Nanobody variants against a CopY family regulator

The target is a CopY family transcriptional regulator from Actinomycetes. The site spans strands, loops and parts of helices, and mixes charged side chains with hydrophobic ones.

Target sequence: MRRLGELEAEIMDRLWRWKRPATVREIVDDINKERPLAYTTVMTVANILYNKGWLLREKQGRAWAYSPVRTREQYAAALMEDALGASEDHPAAFAHFVEQMSPEEVSALRQALRKAGLKDHF

Starting nanobody: QGQLVESGGGLVQPGGSLRLSCADAGDSISNSLVAWYRQAPGKERELVARILTDGTLIYADFVKGRFTISRDNAKSTLYLQMNSLKPEDTAMYYCARHDLPRGGGGYTTYWGQGTRVTVSA

Predicted structure:
Amino acid sequence: MRRLGELEAEIMDRLWRWKRPATVREIVDDINKERPLAYTTVMTVANILYNKGWLLREKQGRAWAYSPVRTREQYAAALMEDALGASEDHPAAFAHFVEQMSPEEVSALRQALRKAGLKDHF
Amino acid sequence: QGQLVESGGGLVQPGGSLRLSCADAGDSISNSLVAWYRQAPGKERELVARILTDGTLIYADFVKGRFTISRDNAKSTLYLQMNSLKPEDTAMYYCARHDLPRGGGGYTTYWGQGTRVTVSA
């Protein structure tokens, strides 16, 4: 399981919401609206995310602009997969998971399974 | 030798237009993280445009407004419409696909062979 740390999550949340490449300066300036944080601290964590393959980066002028490799939903799916790997009884784990779902979530899951089943090839 | 094959490059005058295509016989472009990159002589390969798996479009700062990236999932083809071309757009243009391994961070990039774009009088 690869849960994001607190600052990693703050960086990724902004990149997922902004839906455009962003520099460390832009990220720092936005975080600083809520709490003071050093530029170098954000730069260090952004580089860690880049080295781990969570971010792509490209030059924008003289600065690096970062974009997410994965969508928020792909990150959520990866967490779900990792959590399932902790189970020795997948049918039981799925039963417990489904039992806790709202009617809206059950409907969404049915649609996802139907689309996956329609793509299954016999 | 990649699964990705670019086409549509050529020689064009400043102000002209080109449409680049990238086809993948393996249908790997659909629902994938895909991009166009370019490399001019003596420079590093740089992003031109990207489509995220959720359909979000990302453009490099230098190309906003002039180029349009799009994807036709039915044909498994990625496109780059290039308008108002300038001499500085002269480069080899590459189609790229980023495979996202299950359960982890990281990705693998697969490149096409490239198609040359030359913008000169």
């Amino acid at each position: 399981m690869r849960r994001l740390g607190e600052l990693e999550a703050e960086i990724m949340d902004r990149l997922w919401r902004w839906k455009r490449p962003a520099t460390v300066r832009e990220i720092v300036d936005d975080i600083n609206k809520e709490r003071p944080l050093a530029y170098t601290t954000v730069m260090t964590v952004a580089n860690i995310l880049y080295n781990k393959g969570w971010l792509l980066r490209e030059k924008q002028g003289r600065a690096w602009a970062y974009s997410p490799v994965r969508t928020r939903e792909q990150y959520a799916a990866a967490l779900m997969e990792d959590a399932l790997g902790a189970s020795e009884d997948h049918p039981a784990a799925f039963a417990h998971f489904v039992e806790q779902m709202s009617p809206e979530e059950v409907s969404a899951l049915r649609q996802a399974l139907r689309k996956a089943g329609l793509k299954d090839h016999f | 030798q990649g699964q990705l094959v670019e086409s549509g490059g050529g020689l064009v005058q400043p102000g002209g237009s080109l449409r680049l295509s990238c086809a993948d016989a393996g249908d790997s472009i659909s629902n994938s993280l895909v991009a166009w990159y370019r490399q001019a002589p003596g420079k590093e390969r740089e992003l031109v445009a990207r489509i995220l798996t959720d359909g979000t479009l990302i453009y490099a700062d230098f190309v906003k407004g002039r180029f349009t990236i799009s994807r036709d999932n039915a044909k498994s083809t990625l496109y780059l419409q290039m308008n108002s071309l300038k001499p500085e757009d002269t480069a080899m243009y590459y189609c790229a696909r980023h495979d996202l391994p299950r359960g982890g961070g990281g990705y693998t990039t697969y490149w096409g062979q490239g198609t040359r774009v030359t913008v000169s009088a």

All structures and outcomes here are computed rather than measured, with each effect judged by comparing predicted interfaces. Numbering runs sequentially along each chain, without an antibody scheme. Residues belong to the binder unless identified as the target's.

In the starting model, Leu33 of CDR1 rests on target Val69. In CDR2, Arg50 forms a salt bridge with target Glu58, and Thr53 hydrogen-bonds to target Gln74. CDR3 lies along target Arg70 and places Tyr107 against target Gly53, Leu56 and Val69. Each trial mutates the best design so far, called the reference, and is compared with it.

What does Pro101Tyr/Gly105Tyr do to the starting nanobody? It is predicted to weaken binding. In the reference, the Pro101 backbone hydrogen-bonds to target Arg70, while Gly105 grazes target Lys52, Gly53 and Arg70. The variant has no reliable placement, so its contacts are unknown, but two large rings may distort CDR3.

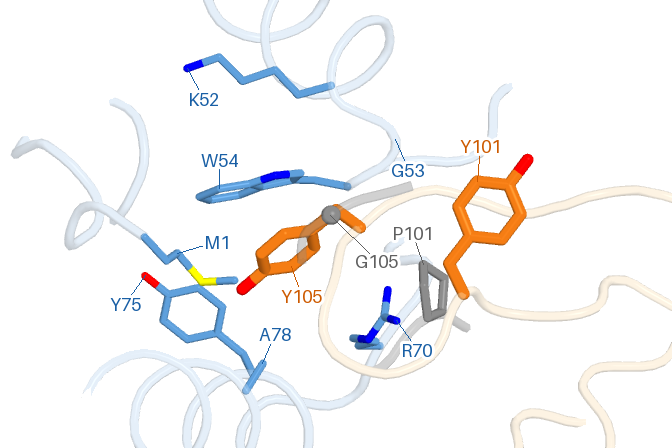
Pro101Tyr/Gly105Tyr, with old side chains in gray, new ones in orange and target residues, including Lys52, Trp54 and Arg70, in blue. Throughout, dashed lines are the polar contacts of just the one model drawn; only those that persist from model to model count as bonds in the text.

How does Pro101Gln/Gly106Tyr fare? This variant is a far poorer predicted binder. Both original residues hydrogen-bond to target Arg70 through their backbones, and the variant finds no clear position. Proline restricts a backbone and glycine permits unusual turns, so replacing them may disturb the shape that presents those bonds.

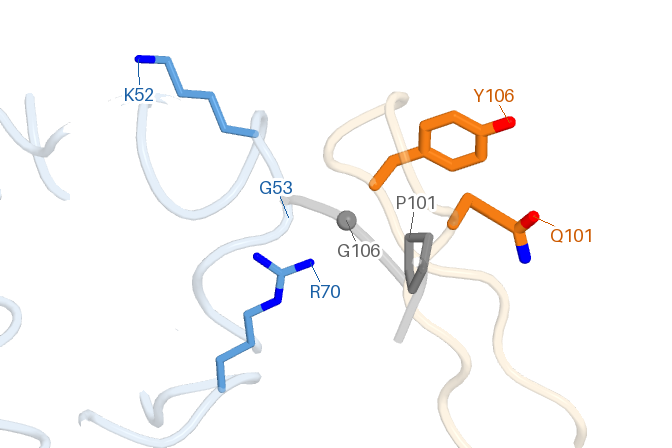
Pro101Gln/Gly106Tyr beside target Lys52, Gly53 and Arg70.

What follows from Arg102Gly/Gly105Tyr? The nanobody is predicted to bind much more weakly. Arg102 forms a salt bridge with target Glu81 that glycine cannot make, and tyrosine again adds bulk at position 105. The modelled complex is too uncertain to show which matters more.

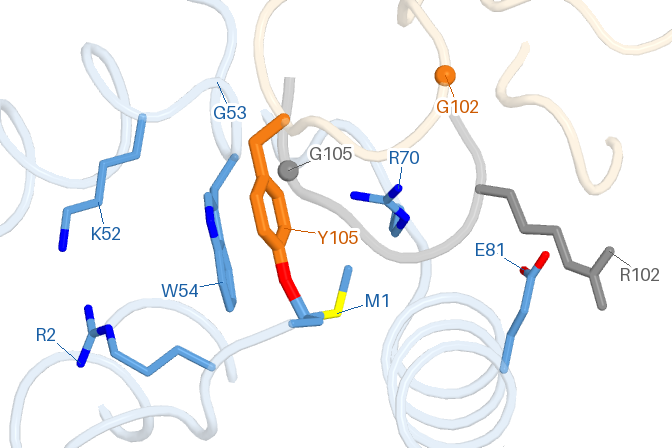
Arg102Gly/Gly105Tyr with target residues including Lys52, Arg70 and Glu81.

And Arg102Ala/Gly103Pro? Binding is predicted to weaken sharply, with no dependable pose. Alanine removes the charge that pairs with target Glu81, while proline may stiffen the loop where Gly103 only brushes that same residue.

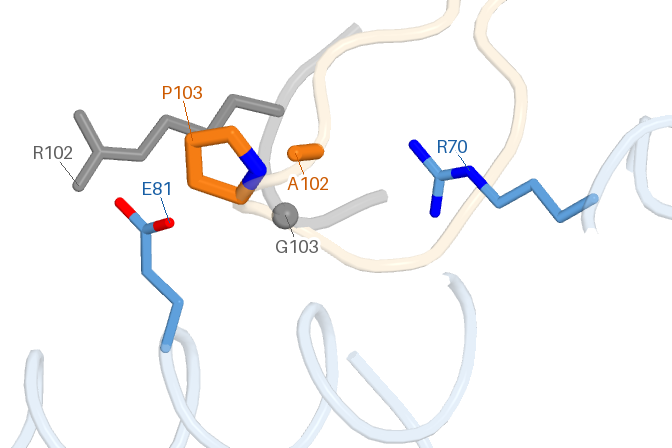
Arg102Ala/Gly103Pro near target Arg70 and Glu81.

What happens with Thr53Asp/Leu100Arg? The result is a poorer predicted binder whose contacts cannot be assigned. In the reference, Thr53 hydrogen-bonds to target Gln74 and Leu100 lies against target Arg70. An arginine at 100 could repel that positive neighbour, although the aspartate may also contribute.

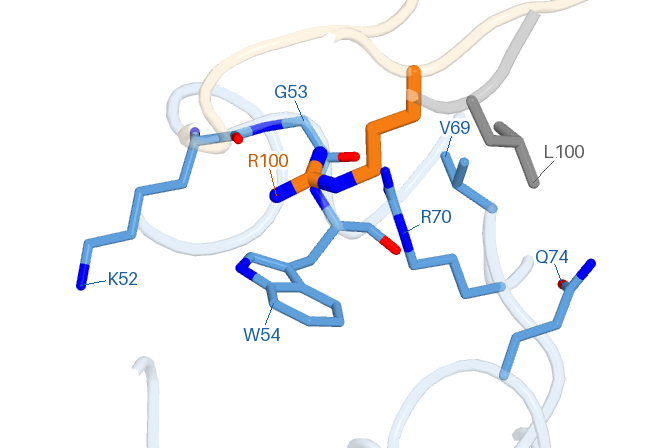
Leu100Arg, with the variant laid onto the reference pose, near target Val69, Arg70 and Gln74.

How does Asp54Gly/Tyr107Arg compare? It is predicted to bind far more weakly. The mutations remove the side chain touching target Thr71 and the ring covering target Gly53, Leu56 and Val69. No trustworthy arrangement emerges, but a charged arginine plausibly suits that largely nonpolar patch poorly.

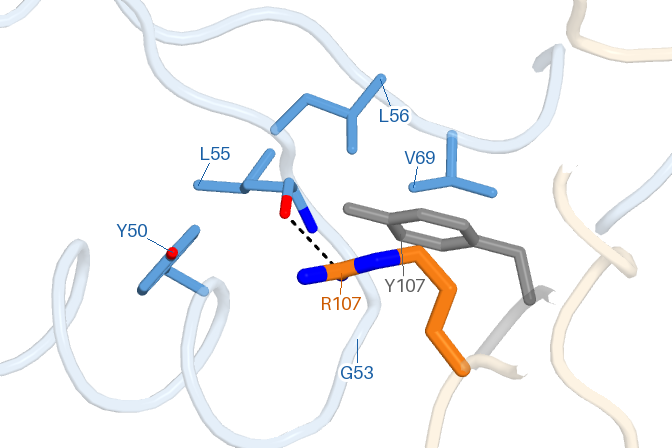
Tyr107Arg with target residues including Gly53, Leu56 and Val69.

What is the effect of Asn31Pro/Arg102Asn? The pair is predicted to weaken binding greatly and leaves the pose unresolved, so the starting design remains the reference. Asn31 has no consistent target contact, whereas Arg102 pairs with target Glu81. Every replacement of Arg102 has accompanied a large loss, which suggests that it matters in this design, though none was tested alone.

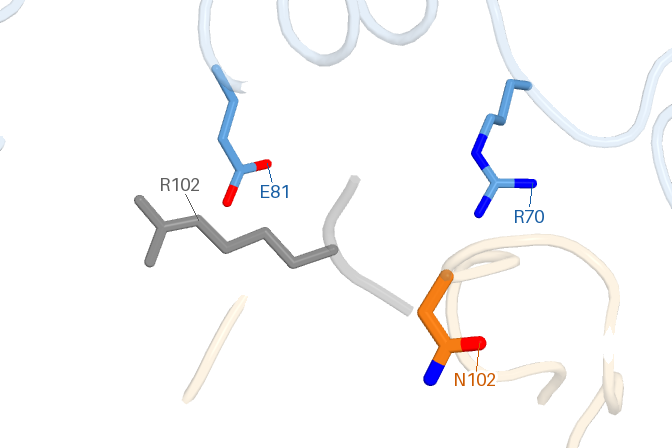
Arg102Asn, with the variant overlaid on the reference pose, beside target Arg70 and Glu81.

Where does Thr53Glu/Tyr107Gln lead? This variant is predicted to bind more tightly and becomes the reference. Glu53 keeps the hydrogen bond to target Gln74, while Gln107 retains only target Leu56 among the tyrosine's partners. Elsewhere, Arg50 gains a hydrogen bond to the backbone of target Pro68 and contact with target Val69, and Leu52 meets target Thr71. The benefit may come from CDR2 settling closer, but neither mutation can be credited alone.

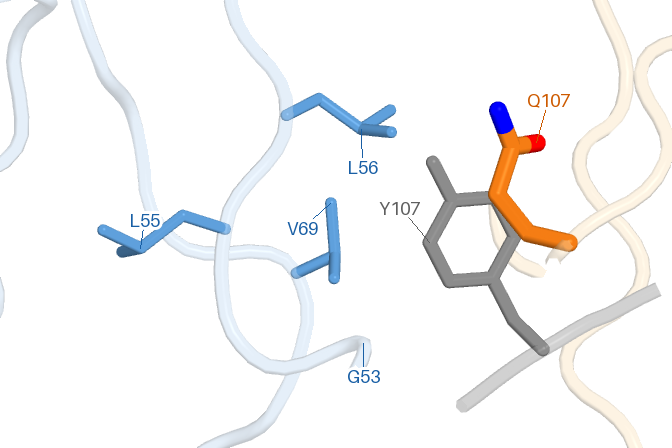
Tyr107Gln beside target Gly53, Leu55, Leu56 and Val69.

What does Thr56Asp/Leu100Trp do to this reference? It gives a much poorer predicted binder with no settled position on the target. Before the change, Thr56 touches target Lys19 and Leu100 fits against target Val69 and Arg70. Tryptophan may be too large for that space, and any attraction between the aspartate and the lysine does not rescue the pair.

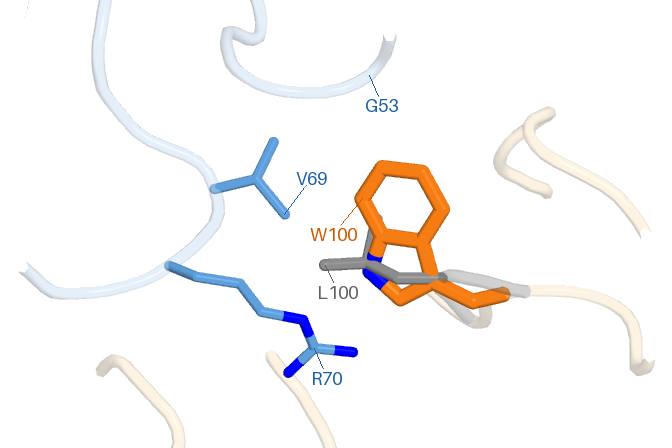
Leu100Trp near target Gly53, Val69 and Arg70.

How about Tyr59Glu/Gly105Asp? These mutations are predicted to strengthen binding, and both are carried forward. Position 59 keeps its backbone-to-backbone hydrogen bond with target Lys19, and Asp105 rests against target Lys52, which glycine only skimmed. The Gly104 backbone gains a hydrogen bond to target Arg70, and Gly106 gains one to the backbone of target Lys52, although Arg50 loses its salt bridge with target Glu58. Both new acids sit near lysines, so complementary charge may help.

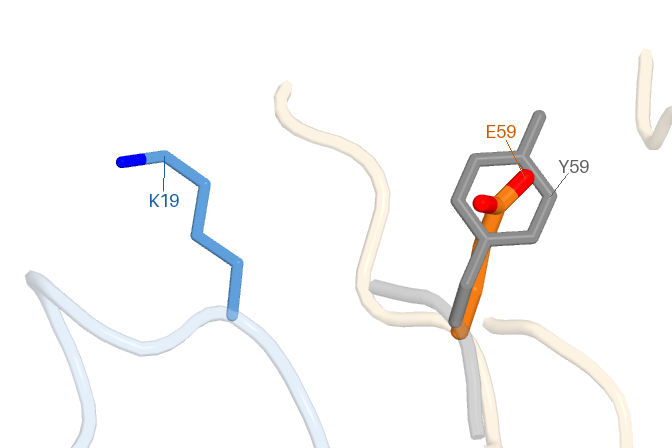
Tyr59Glu beside target Lys19.

What comes of Gly103Ala/Asp105Gly? Predicted binding is about the same, and the reference is kept. Ala103 gives up glycine's faint contacts with target Met1, Ala78 and Glu81. The newly gained bonds from Gly104 and Gly106 disappear, but Gly105 makes its own backbone hydrogen bond to target Lys52, perhaps compensating. Asp105 thus seems dispensable, which hints at a role for Glu59 in the previous gain without isolating it.

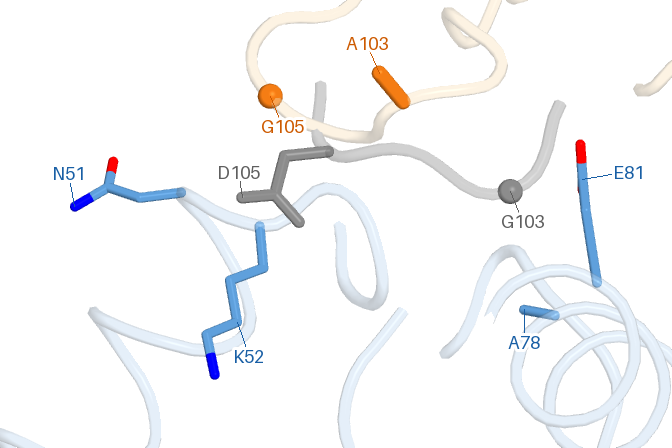
Gly103Ala/Asp105Gly with target Asn51, Lys52, Ala78 and Glu81.

How does the design respond to Arg50Asp/Pro101Met? It is predicted to bind far more weakly and cannot be placed reliably. In the reference, Arg50 touches target Leu56 and Val69 and hydrogen-bonds to target Ser67 and the backbone of target Pro68. Aspartate lacks both the reach and the donor groups of arginine. Losing Pro101 may also unsettle its backbone bond to target Arg70.

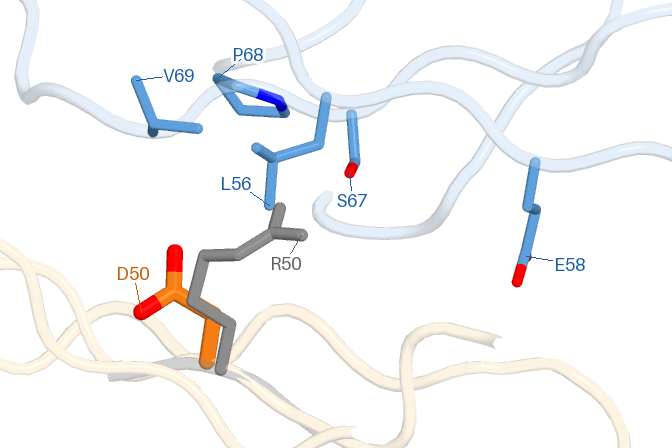
Arg50Asp among target Leu56, Glu58, Ser67, Pro68 and Val69.

What does Leu52Phe/Gln107Val bring? The variant is a better predicted binder and takes over as the reference. Leu52 touched target Val69 and Thr71, whereas Phe52 covers the whole target stretch from Pro68 to Thr71. Val107 trades contact with target Leu56 for target Gly53 and Val69. Better nonpolar packing probably outweighs the losses, which include some Arg50 packing and the hydrogen bond from Tyr37 to target Glu58.

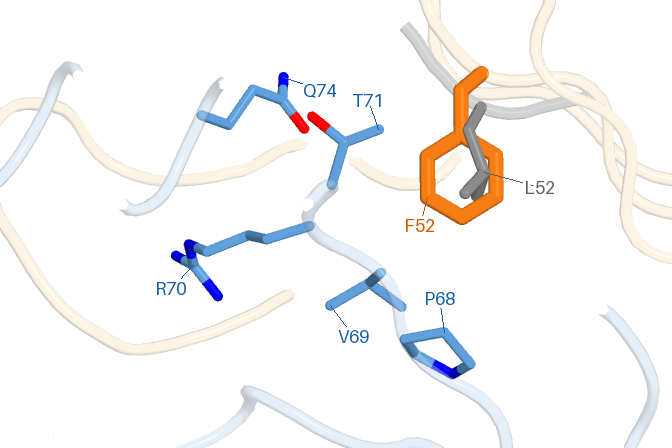
Leu52Phe with target Pro68, Val69, Arg70, Thr71 and Gln74.

What about Phe52Thr/Gly106Glu? This pair is predicted to weaken binding and is not kept. Thr52 reaches only target Thr71. Glu106 loses the glycine's backbone bonds to target Lys52 and Arg70 and merely grazes target Asn51. Its neighbours Gly104 and Asp105 also lose hydrogen bonds, to target Arg70 and Trp54. Reduced packing and a disturbed turn could both contribute, despite a new bond from Asp54 to target Thr71.

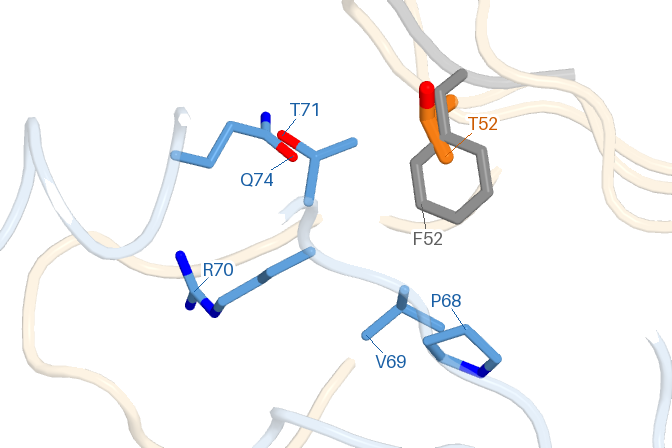
Phe52Thr with target Pro68, Val69, Arg70, Thr71 and Gln74.

How does Glu59Tyr/Val107Asn turn out? It is a far poorer predicted binder, so the reference stands. Tyr59 preserves the backbone bond to target Lys19 but removes a negative charge. Asn107 only brushes the patch where valine sat against target Gly53 and Val69. Polarity alone is an incomplete explanation, since Gln107 was part of an earlier gain, but the shorter amide may fill the space poorly.

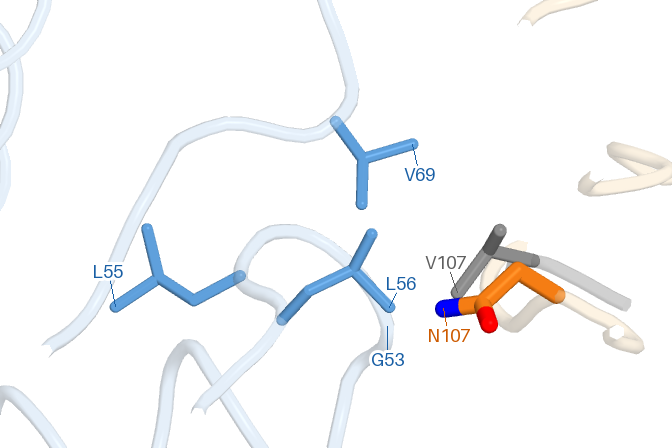
Val107Asn beside target Gly53, Leu55, Leu56 and Val69.

What results from Phe52Tyr/Glu59Asp? The variant is predicted to bind much more weakly than the reference. Tyr52 touches target Pro68 and hydrogen-bonds to its backbone, but gives up target Val69, Arg70 and Thr71. Asp59 has no steady contact, and Arg50 exchanges its bond to target Pro68 for the earlier salt bridge with target Glu58. An added hydroxyl and a shorter acid together appear enough to shift the interface.

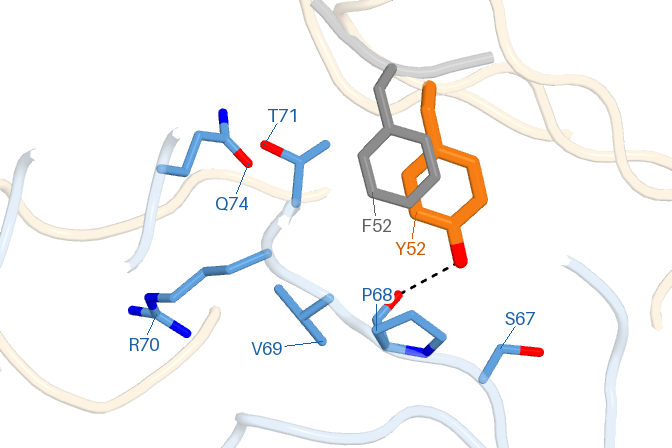
Phe52Tyr along target Ser67 to Thr71, with target Gln74.

The best design overall carries Leu52Phe/Thr53Glu/Tyr59Glu/Gly105Asp/Tyr107Val. It is predicted to bind far more tightly than the start, and its interface is modelled with confidence.

Its sequence is: QGQLVESGGGLVQPGGSLRLSCADAGDSISNSLVAWYRQAPGKERELVARIFEDGTLIEADFVKGRFTISRDNAKSTLYLQMNSLKPEDTAMYYCARHDLPRGGDGVTTYWGQGTRVTVSA

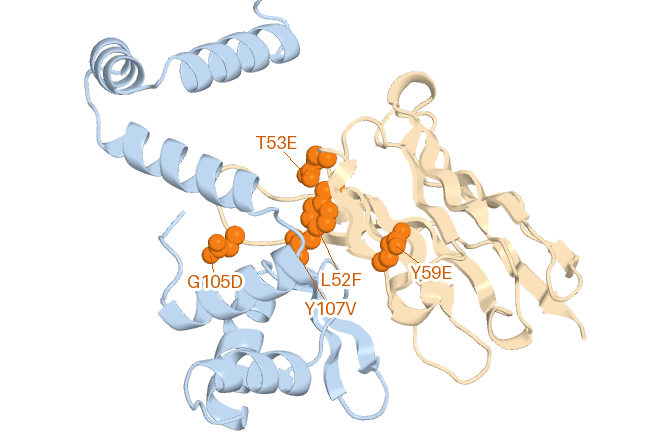
The whole final complex, with the target in pale blue, the binder in pale orange and side chains that differ from the start as orange spheres.

Because mutations came in pairs, the preferences of single positions are inferences. The predictions favor a binder that grips the target from Ser67 to Thr71, with Arg50 supplying hydrogen bonds, Phe52 a broad nonpolar ring, and Leu33, Leu100 and Val107 moderately sized hydrophobic side chains around target Val69. They favor glutamate at 53, bonded to target Gln74, and at 59, beside target Lys19. In CDR3 they favor keeping Pro101 and Arg102, along with glycines at 104 and 106 whose backbones bond to target Arg70, while 105 accepts aspartate or glycine.

The predictions disfavor bulky rings at 100, 105 and 106, arginine at 100 or 107, asparagine at 107, aspartate at 50, 53 or 59, and threonine or tyrosine at 52. They also give little reason to pursue polar bonds to target Glu58, which disappear in better predicted binders and return in poorer ones.